# Mutating a nanobody against a bacterial DUF1330 protein

The nanobody covered a helical surface of a bacterial DUF1330 domain-containing protein, formed by two stretches far apart in sequence. Alanines, prolines and an isoleucine offered nonpolar packing there, among the charged side chains of aspartate, glutamate and arginine.

Target sequence: MPKAYWIARVDVRDPERYKDYVSTAKPAFERFGANFIARGGKADAVEGPGRARNVIIEFETMQHALDCYNSPEYQAAAAIRQTVADGEIVIVEGI

Starting nanobody: QWQLVESGGGLVQAGGSLRLSCTASGFTLSTFLSGWYRQTAGNEREWVAFIFPEGHTYYADSVEGRFTISRDNAKNTVYLQMNSLKPEDTAVYYCAALDLYSTSPDSGFYWGQGTPVTVSS

Predicted starting complex, target first:
């Protein structure tokens, strides 16, 4: 089965409160085998506006990524993130 | 050996108030993320409110302004004060707690047994 990639582009409005999202999300990412490939490092928006924080997470399967996103633990984290940040998450199947 | 026990549910008229309590044993709530979920028949549990060890609080949009979460560390208890109740608040309310610092792959929410709340119109 192909791996899957969770790609997030985020502008953090409240960095202190964003830590609440990060700590709440961590157990969900660990439970579903999230492998962070990029996590808020240097990024150049070479076309278009971009966002400041960029994250790429590899999962063993599309279903693992979806199960992580839909877990009660991650949904709690997502509710927090949406109060303190703006952005997009897309989950894509790899080759 | 751990346990979360909810209480305070019941039948109430729309516009009324209830206070839910959840007491932990076997662990200390003050170092956990704790709070409340609710579930209607045939649906998934939905998040209601959280309180963090540092005292930060978060609320679902549907309850913000009406519900207040608080914690009494001496009693190892988290509370949900529910005011201005609506029929759509009818659900089983579950206490939940999460160890934010656990490294176990089996780590997840600790759940209570649930306490039913019925809001009649």
């Amino acid at each position: 089965m192909p791996k899957a990639y969770w790609i997030a582009r985020v502008d953090v409005r409240d960095p202190e409160r964003y830590k609440d999202y990060v700590s709440t999300a961590k157990p969900a990412f660990e439970r579903f085998g999230a492998n962070f490939i990029a996590r808020g490092g240097k990024a150049d928006a070479v076309e278009g506006p971009g966002r400041a924080r960029n994250v790429i997470i590899e999962f063993e399967t599309m279903q693992h990524a979806l199960d992580c996103y839909n877990s009660p633990e991650y949904q709690a984290a997502a509710a927090i993130r949406q109060t303190v940040a703006d952005g997009e998450i897309v989950i894509v199947e790899g080759i | 050996q751990w346990q979360l026990v909810e209480s305070g549910g019941g039948l109430v008229q729309a516009g009324g108030s209830l206070r839910l309590s959840c007491t932990a044993s076997g662990f200390t709530l003050s170092t956990f993320l704790s709070g409340w979920y609710r579930q209607t028949a045939g649906n998934e549990r939905e998040w209601v409110a959280f309180i963090f060890p540092e005292g930060h609080t978060y609320y679902a949009d549907s309850v913000e302004g009406r519900f207040t979460i608080s914690r009494d560390n001496a009693k190892n208890t988290v509370y949900l004060q529910m005011n201005s109740l609506k029929p759509e608040d009818t659900a089983v309310y579950y206490c939940a707690a999460l160890d934010l610092y656990s490294t176990s792959p089996d780590s997840g929410f600790y759940w209570g047994q649930g306490t039913p709340v019925t809001v009649s119109s």

All structures and binding effects described here were computed, and none was measured. Residues are numbered sequentially along each chain, without an antibody numbering scheme.

In the starting model, the binder's CDR2 gathered around target D20, with hydrogen bonds from H56 and Y58 and packing from F52. CDR1 touched target T24, while CDR3 reached target S23, P27 and E73. From the binder's framework, Y37 met target P72 and W47 lay against target A79.

## 1. L98D

The CDR3 mutation L98D was predicted to bind worse than the starting design. The leucine had rested against target P27, and the variant could not be placed reliably. A proline ring offers nothing to a carboxylate, so the cost probably came from putting a charge at a nonpolar contact.

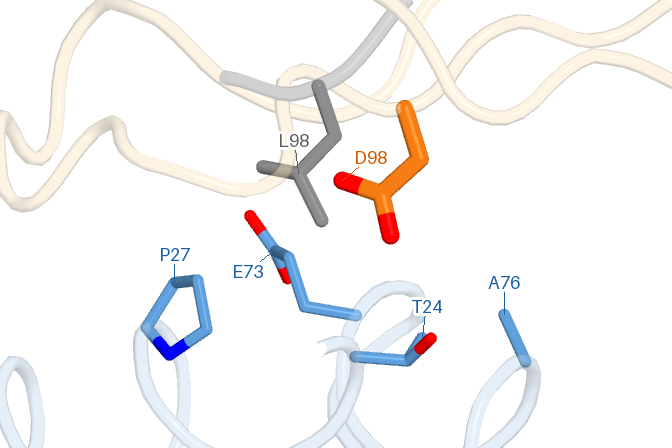
L98D near target T24, P27, E73 and A76, with the old side chain in gray, the new one in orange and target residues in blue. Each close-up shows one of several predicted models, with close polar atoms joined by dashes; the text goes by what most predictions agree on, which may be fewer bonds.

## 2. Y58R

With Y58R in CDR2, predicted affinity was far lower. The tyrosine had hydrogen-bonded to target D20 while lying against both D20 and I80. Arginine could in principle pair with the aspartate, but no convincing binding mode emerged, suggesting that a flexible, charged chain could not reproduce the tyrosine's fit.

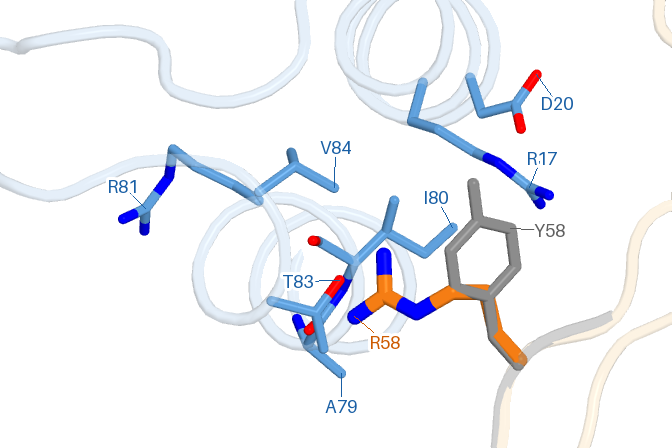
Y58R laid onto the earlier design's pose, with target residues including R17, D20 and I80.

## 3. H56E

H56E, also in CDR2, made a much poorer predicted binder. The histidine had leaned on target R17 and hydrogen-bonded to D20. The variant's position was uncertain, but repulsion is a plausible cause, since binder E54 already sat close to target D20 and glutamate would add another negative charge.

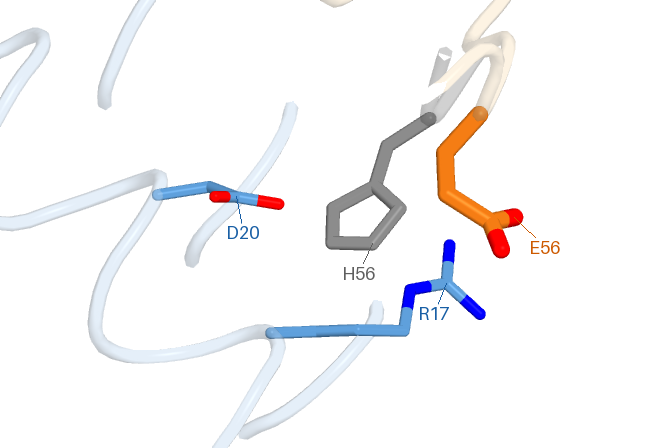
H56E beside target R17 and D20.

## 4. Y58I

Y58I was predicted to be severely damaging, and the model gave no dependable complex. Isoleucine is hydrophobic enough for target I80, but it is shorter than tyrosine and cannot hydrogen-bond to target D20. Nonpolar character alone was apparently insufficient here.

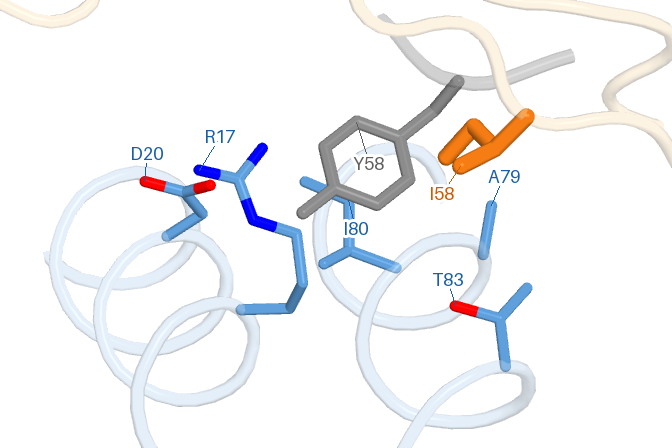
Y58I with target R17, D20, A79, I80 and T83.

## 5. G108Y

G108Y in CDR3 was predicted to be tolerated, with about the same affinity, and was not kept. Like the glycine, the tyrosine only grazed target E73, so the added ring seemed to find little to do. Elsewhere, binder Y58 gained contact with target R17, without evident benefit.

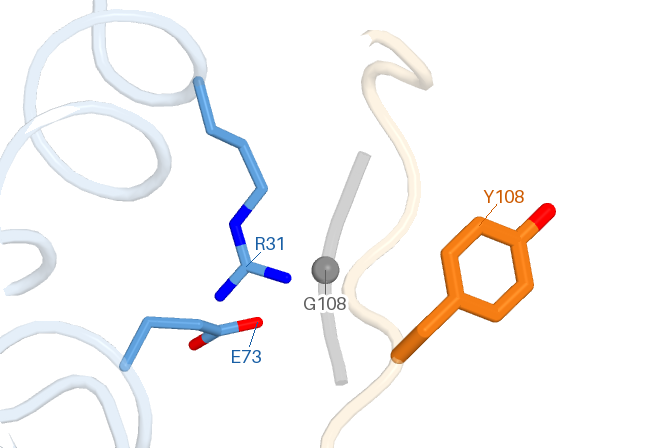
G108Y near target R31 and E73.

## 6. L33H

By the model, L33H in CDR1 left the nanobody less likely to bind. The leucine had sat against target T24, whereas the histidine variant had no well-defined placement. A flat, more polar ring may have suited this spot less than an aliphatic side chain.

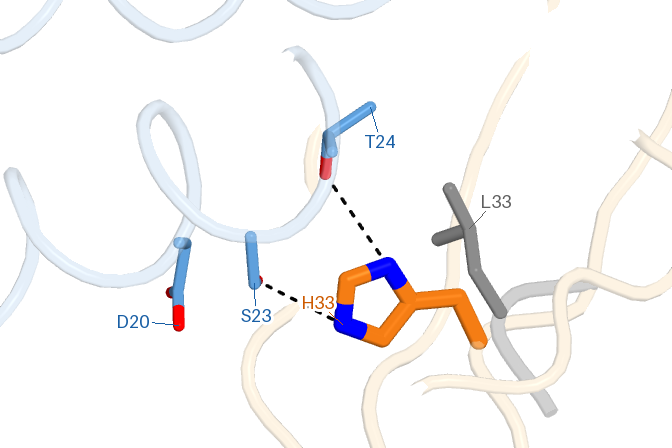
L33H alongside target D20, S23 and T24.

## 7. F52K

The CDR2 variant F52K was predicted to bind far worse. The phenylalanine had contacted target D20 and I80, and with lysine the model settled on no trustworthy arrangement. Partly burying a charge near I80 may have cost more than any attraction to D20 could repay.

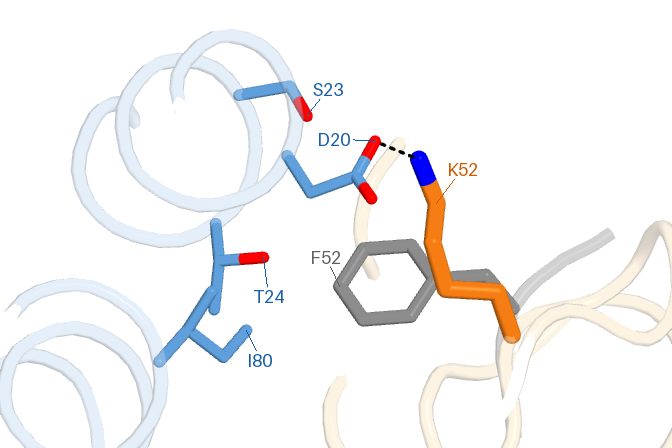
F52K with target D20, S23, T24 and I80.

## 8. F109H

Predicted affinity fell sharply with F109H in CDR3. The phenyl ring had lain against target E73. Histidine kept a ring but gave no reliable complex, which suggests that the larger, less polar surface mattered even beside an acidic residue.

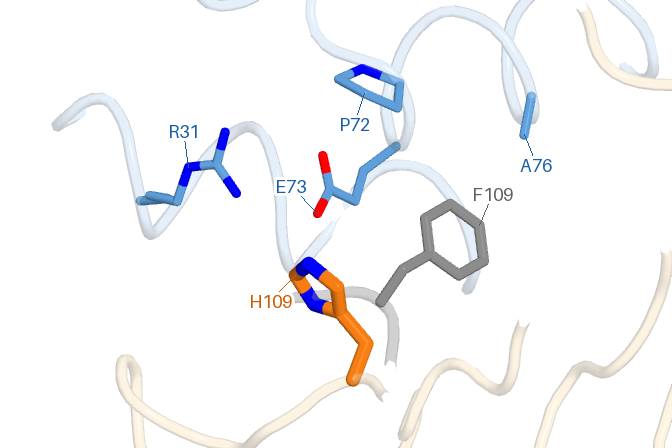
F109H laid onto the earlier design's pose, near target R31, P72, E73 and A76.

## 9. G108A

G108A in CDR3 was predicted to bind far better and replaced the starting sequence as the best design so far. Where the glycine had scarcely reached target E73, the alanine's backbone formed a hydrogen bond to it.

Other contacts shifted too. Binder L98 moved from target P27 to E73, binder L100 moved from target S23 to T24, and binder Y58 picked up target R17. That last contact had also appeared with G108Y, so it is unlikely to explain the gain alone. Alanine restricts the backbone while adding little bulk, and it may have settled the loop in a way that neither glycine nor tyrosine allowed. G108A was carried forward.

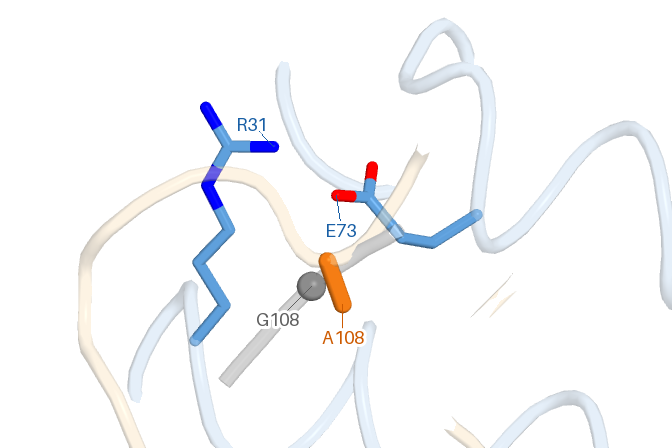
G108A near target R31 and E73.

## 10. Y58W

Added to the G108A design, Y58W gave a much poorer predicted binder. Tryptophan kept the packing against target R17, D20 and I80, still hydrogen-bonded to D20, and extended to T83 and V84. Binder H56 lost its contact with target R17, while binder E54 was no longer close to the like charge of target D20.

These contacts do not readily explain so large a drop. The bigger ring may have disturbed the seating of CDR2 even as it touched more of the target.

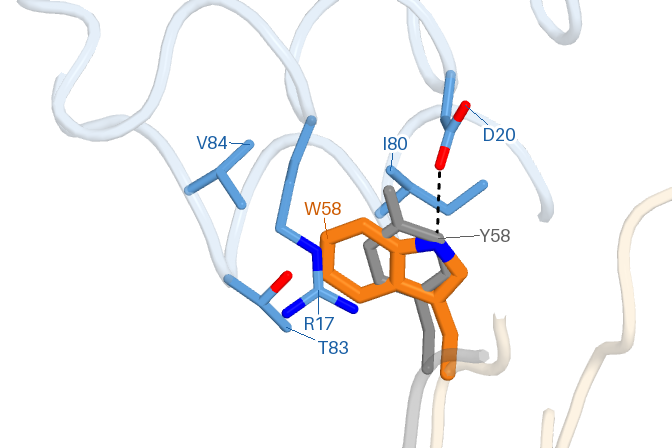
Y58W among target R17, D20, I80, T83 and V84.

## 11. D106G

D106G in CDR3 left predicted affinity essentially unchanged and was not adopted. Both residues made only glancing contact with target R31. Despite their opposite charges, the aspartate and arginine had apparently not been an important pair.

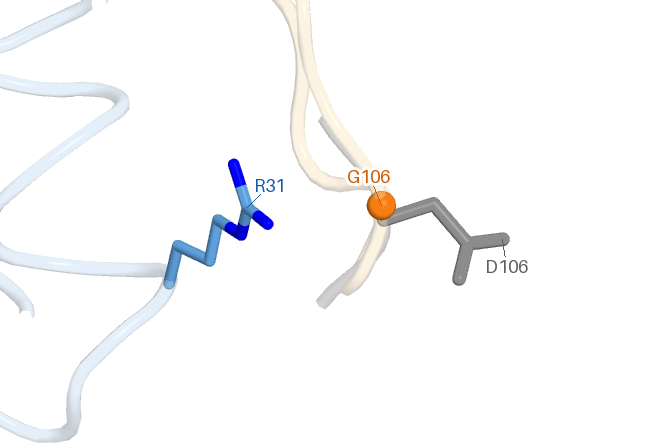
D106G with target R31.

## 12. F109Q

F109Q was predicted to be highly damaging. In the best design so far, the phenylalanine covered target P72 and E73, and the glutamine variant could not be positioned with confidence. As with histidine, a polar replacement probably failed to supply the broad nonpolar face that suits a proline ring and the aliphatic part of a glutamate.

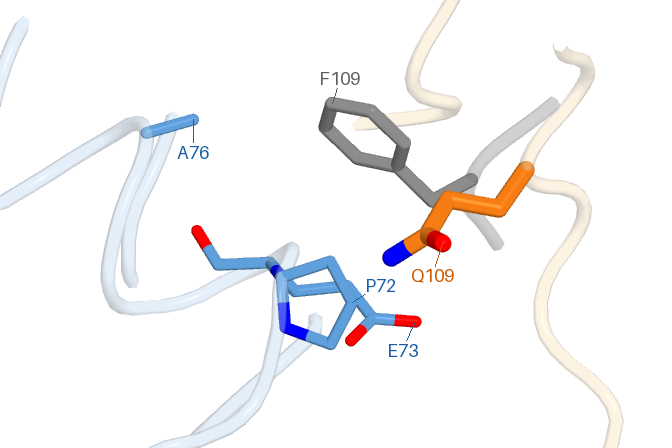
F109Q laid onto the earlier design's pose, beside target P72, E73 and A76.

## 13. F50M

The CDR2 mutation F50M lowered predicted affinity. Methionine touched target A76 and I80 just as phenylalanine had, so the contacts alone give no explanation. A rigid ring may cover this hydrophobic patch more snugly than a flexible chain.

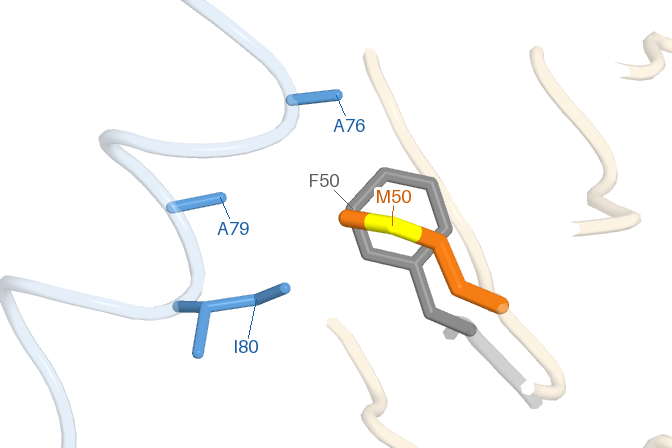
F50M with target A76, A79 and I80.

## 14. T103Y

T103Y in CDR3 made binding much less likely, by the model. The threonine had only brushed target E30, whereas the tyrosine lay against both P27 and E30. At the same time, binder F109 lost its packing against target E73. Accommodating the new ring may have drawn the loop away from a more valuable contact.

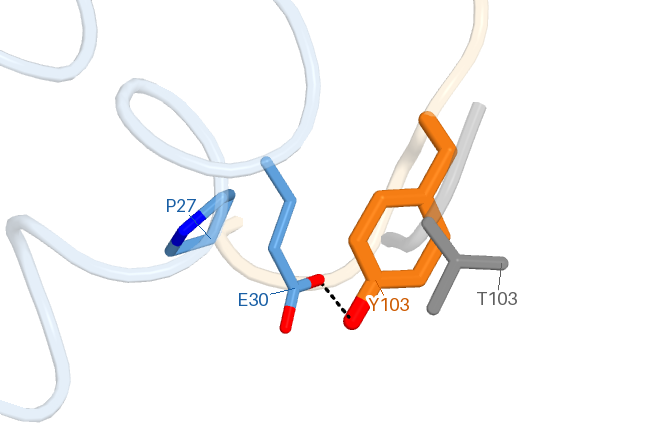
T103Y beside target P27 and E30.

## 15. F52A

F52A in CDR2 gave a better predicted binder and was carried forward with G108A as the best design so far. The alanine still touched target D20 but no longer reached I80, which binder L33 now contacted. Binder T57 gained a backbone hydrogen bond to target R17, and binder L100 regained target S23.

Removing the ring plausibly let the neighboring residues settle closer. It also suggests that the trouble with F52K lay in the lysine itself, since the phenylalanine was dispensable.

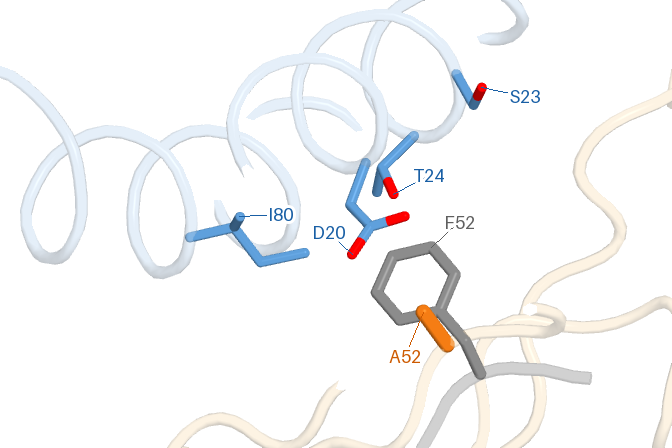
F52A with target D20, S23, T24 and I80.

## 16. Y58Q

On the F52A+G108A background, Y58Q was predicted to bind far worse. Here the tyrosine had hydrogen-bonded to target D20 and to the backbone of R17, while packing against both and against I80. Glutamine can form hydrogen bonds, yet it yielded no credible complex, perhaps because it lacks the reach and rigid shape of tyrosine.

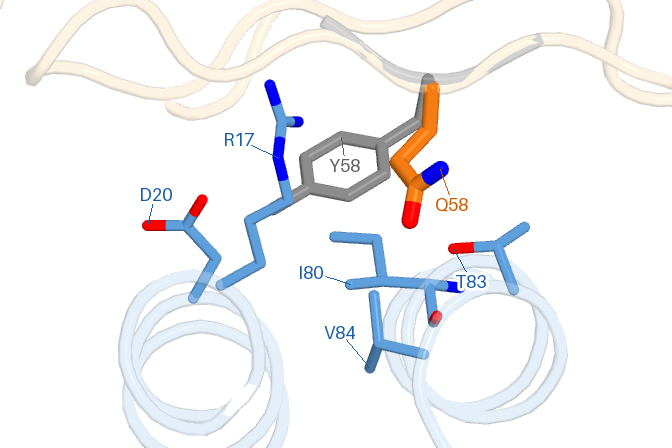
Y58Q laid onto the earlier design's pose, with target R17, D20, I80, T83 and V84.

## 17. Y58I

Y58I, this time added to F52A+G108A, again gave far lower predicted affinity. The binding mode was uncertain, and an isoleucine side chain could supply neither of the tyrosine's hydrogen bonds to target R17 and D20. The changes elsewhere had evidently not eased the dependence on this tyrosine.

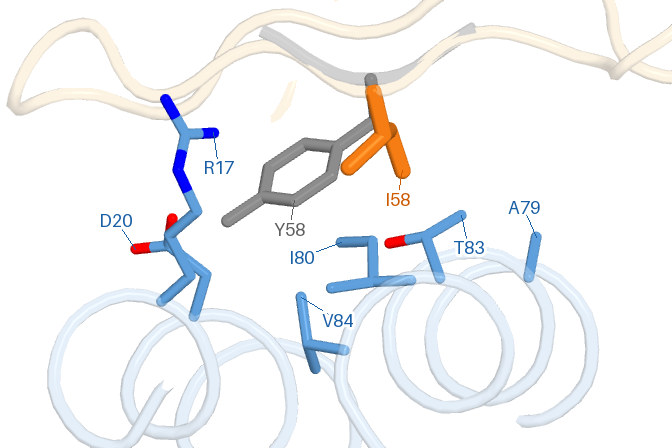
Y58I laid onto the earlier design's pose, with target residues including R17, D20 and I80.

## 18. S104D

S104D in CDR3 was predicted to bind about as well as the best design so far and was not retained. Serine and aspartate both stayed at the fringe of target R31. As at binder position 106, a negative charge loosely near that arginine seemed to add nothing.

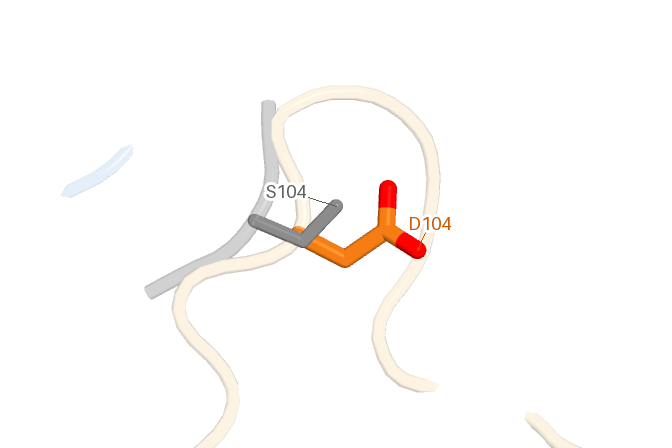
S104D, with no target residue close enough to be drawn.

## The final design

The best design overall was F52A+G108A, a far better predicted binder than the start, with a confidently modelled interface.

Final nanobody: QWQLVESGGGLVQAGGSLRLSCTASGFTLSTFLSGWYRQTAGNEREWVAFIAPEGHTYYADSVEGRFTISRDNAKNTVYLQMNSLKPEDTAVYYCAALDLYSTSPDSAFYWGQGTPVTVSS

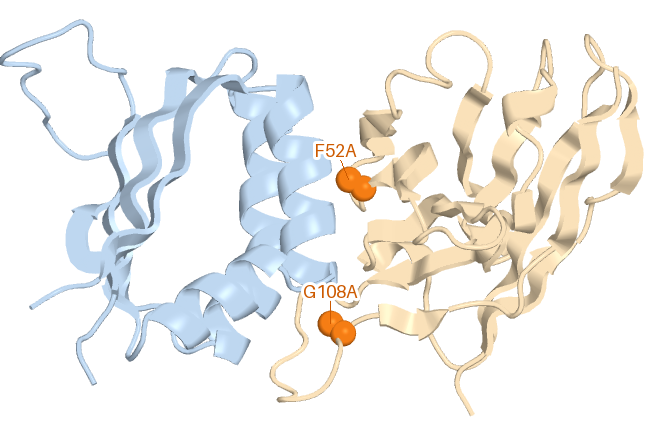
The whole final complex, with the target in pale blue, the binder in pale orange and the side chains changed by F52A+G108A as orange spheres.

## What this target wants from a binder

The predictions favored a binder anchored at two places. At the first, CDR2 met target R17, D20 and I80. Binder Y58 combined packing with hydrogen bonding, and arginine, isoleucine, glutamine and tryptophan all fell far short of it. Binder H56 added a hydrogen bond to target D20, and phenylalanine was preferred to methionine at binder position 50, over target A76 and I80. Position 52 did best with a small alanine, and in nearby CDR1, leucine was preferred to histidine at 33.

At the second, CDR3 met target P72 and E73. The predictions favored a nonpolar ring at binder position 109, leucine over aspartate at 98, and alanine at 108, whose backbone joined binder S107 in hydrogen-bonding to target E73. Binder positions 104 and 106, at the margin, tolerated the changes tried.

The models argued against replacing binder Y58, introducing an acid at 56 or 98, or placing lysine at 52, polar side chains at 109 or a bulky ring at 103. On this surface, predicted affinity rose with small side chains that accompanied new backbone hydrogen bonds, while larger rings that touched more of the target brought no gain.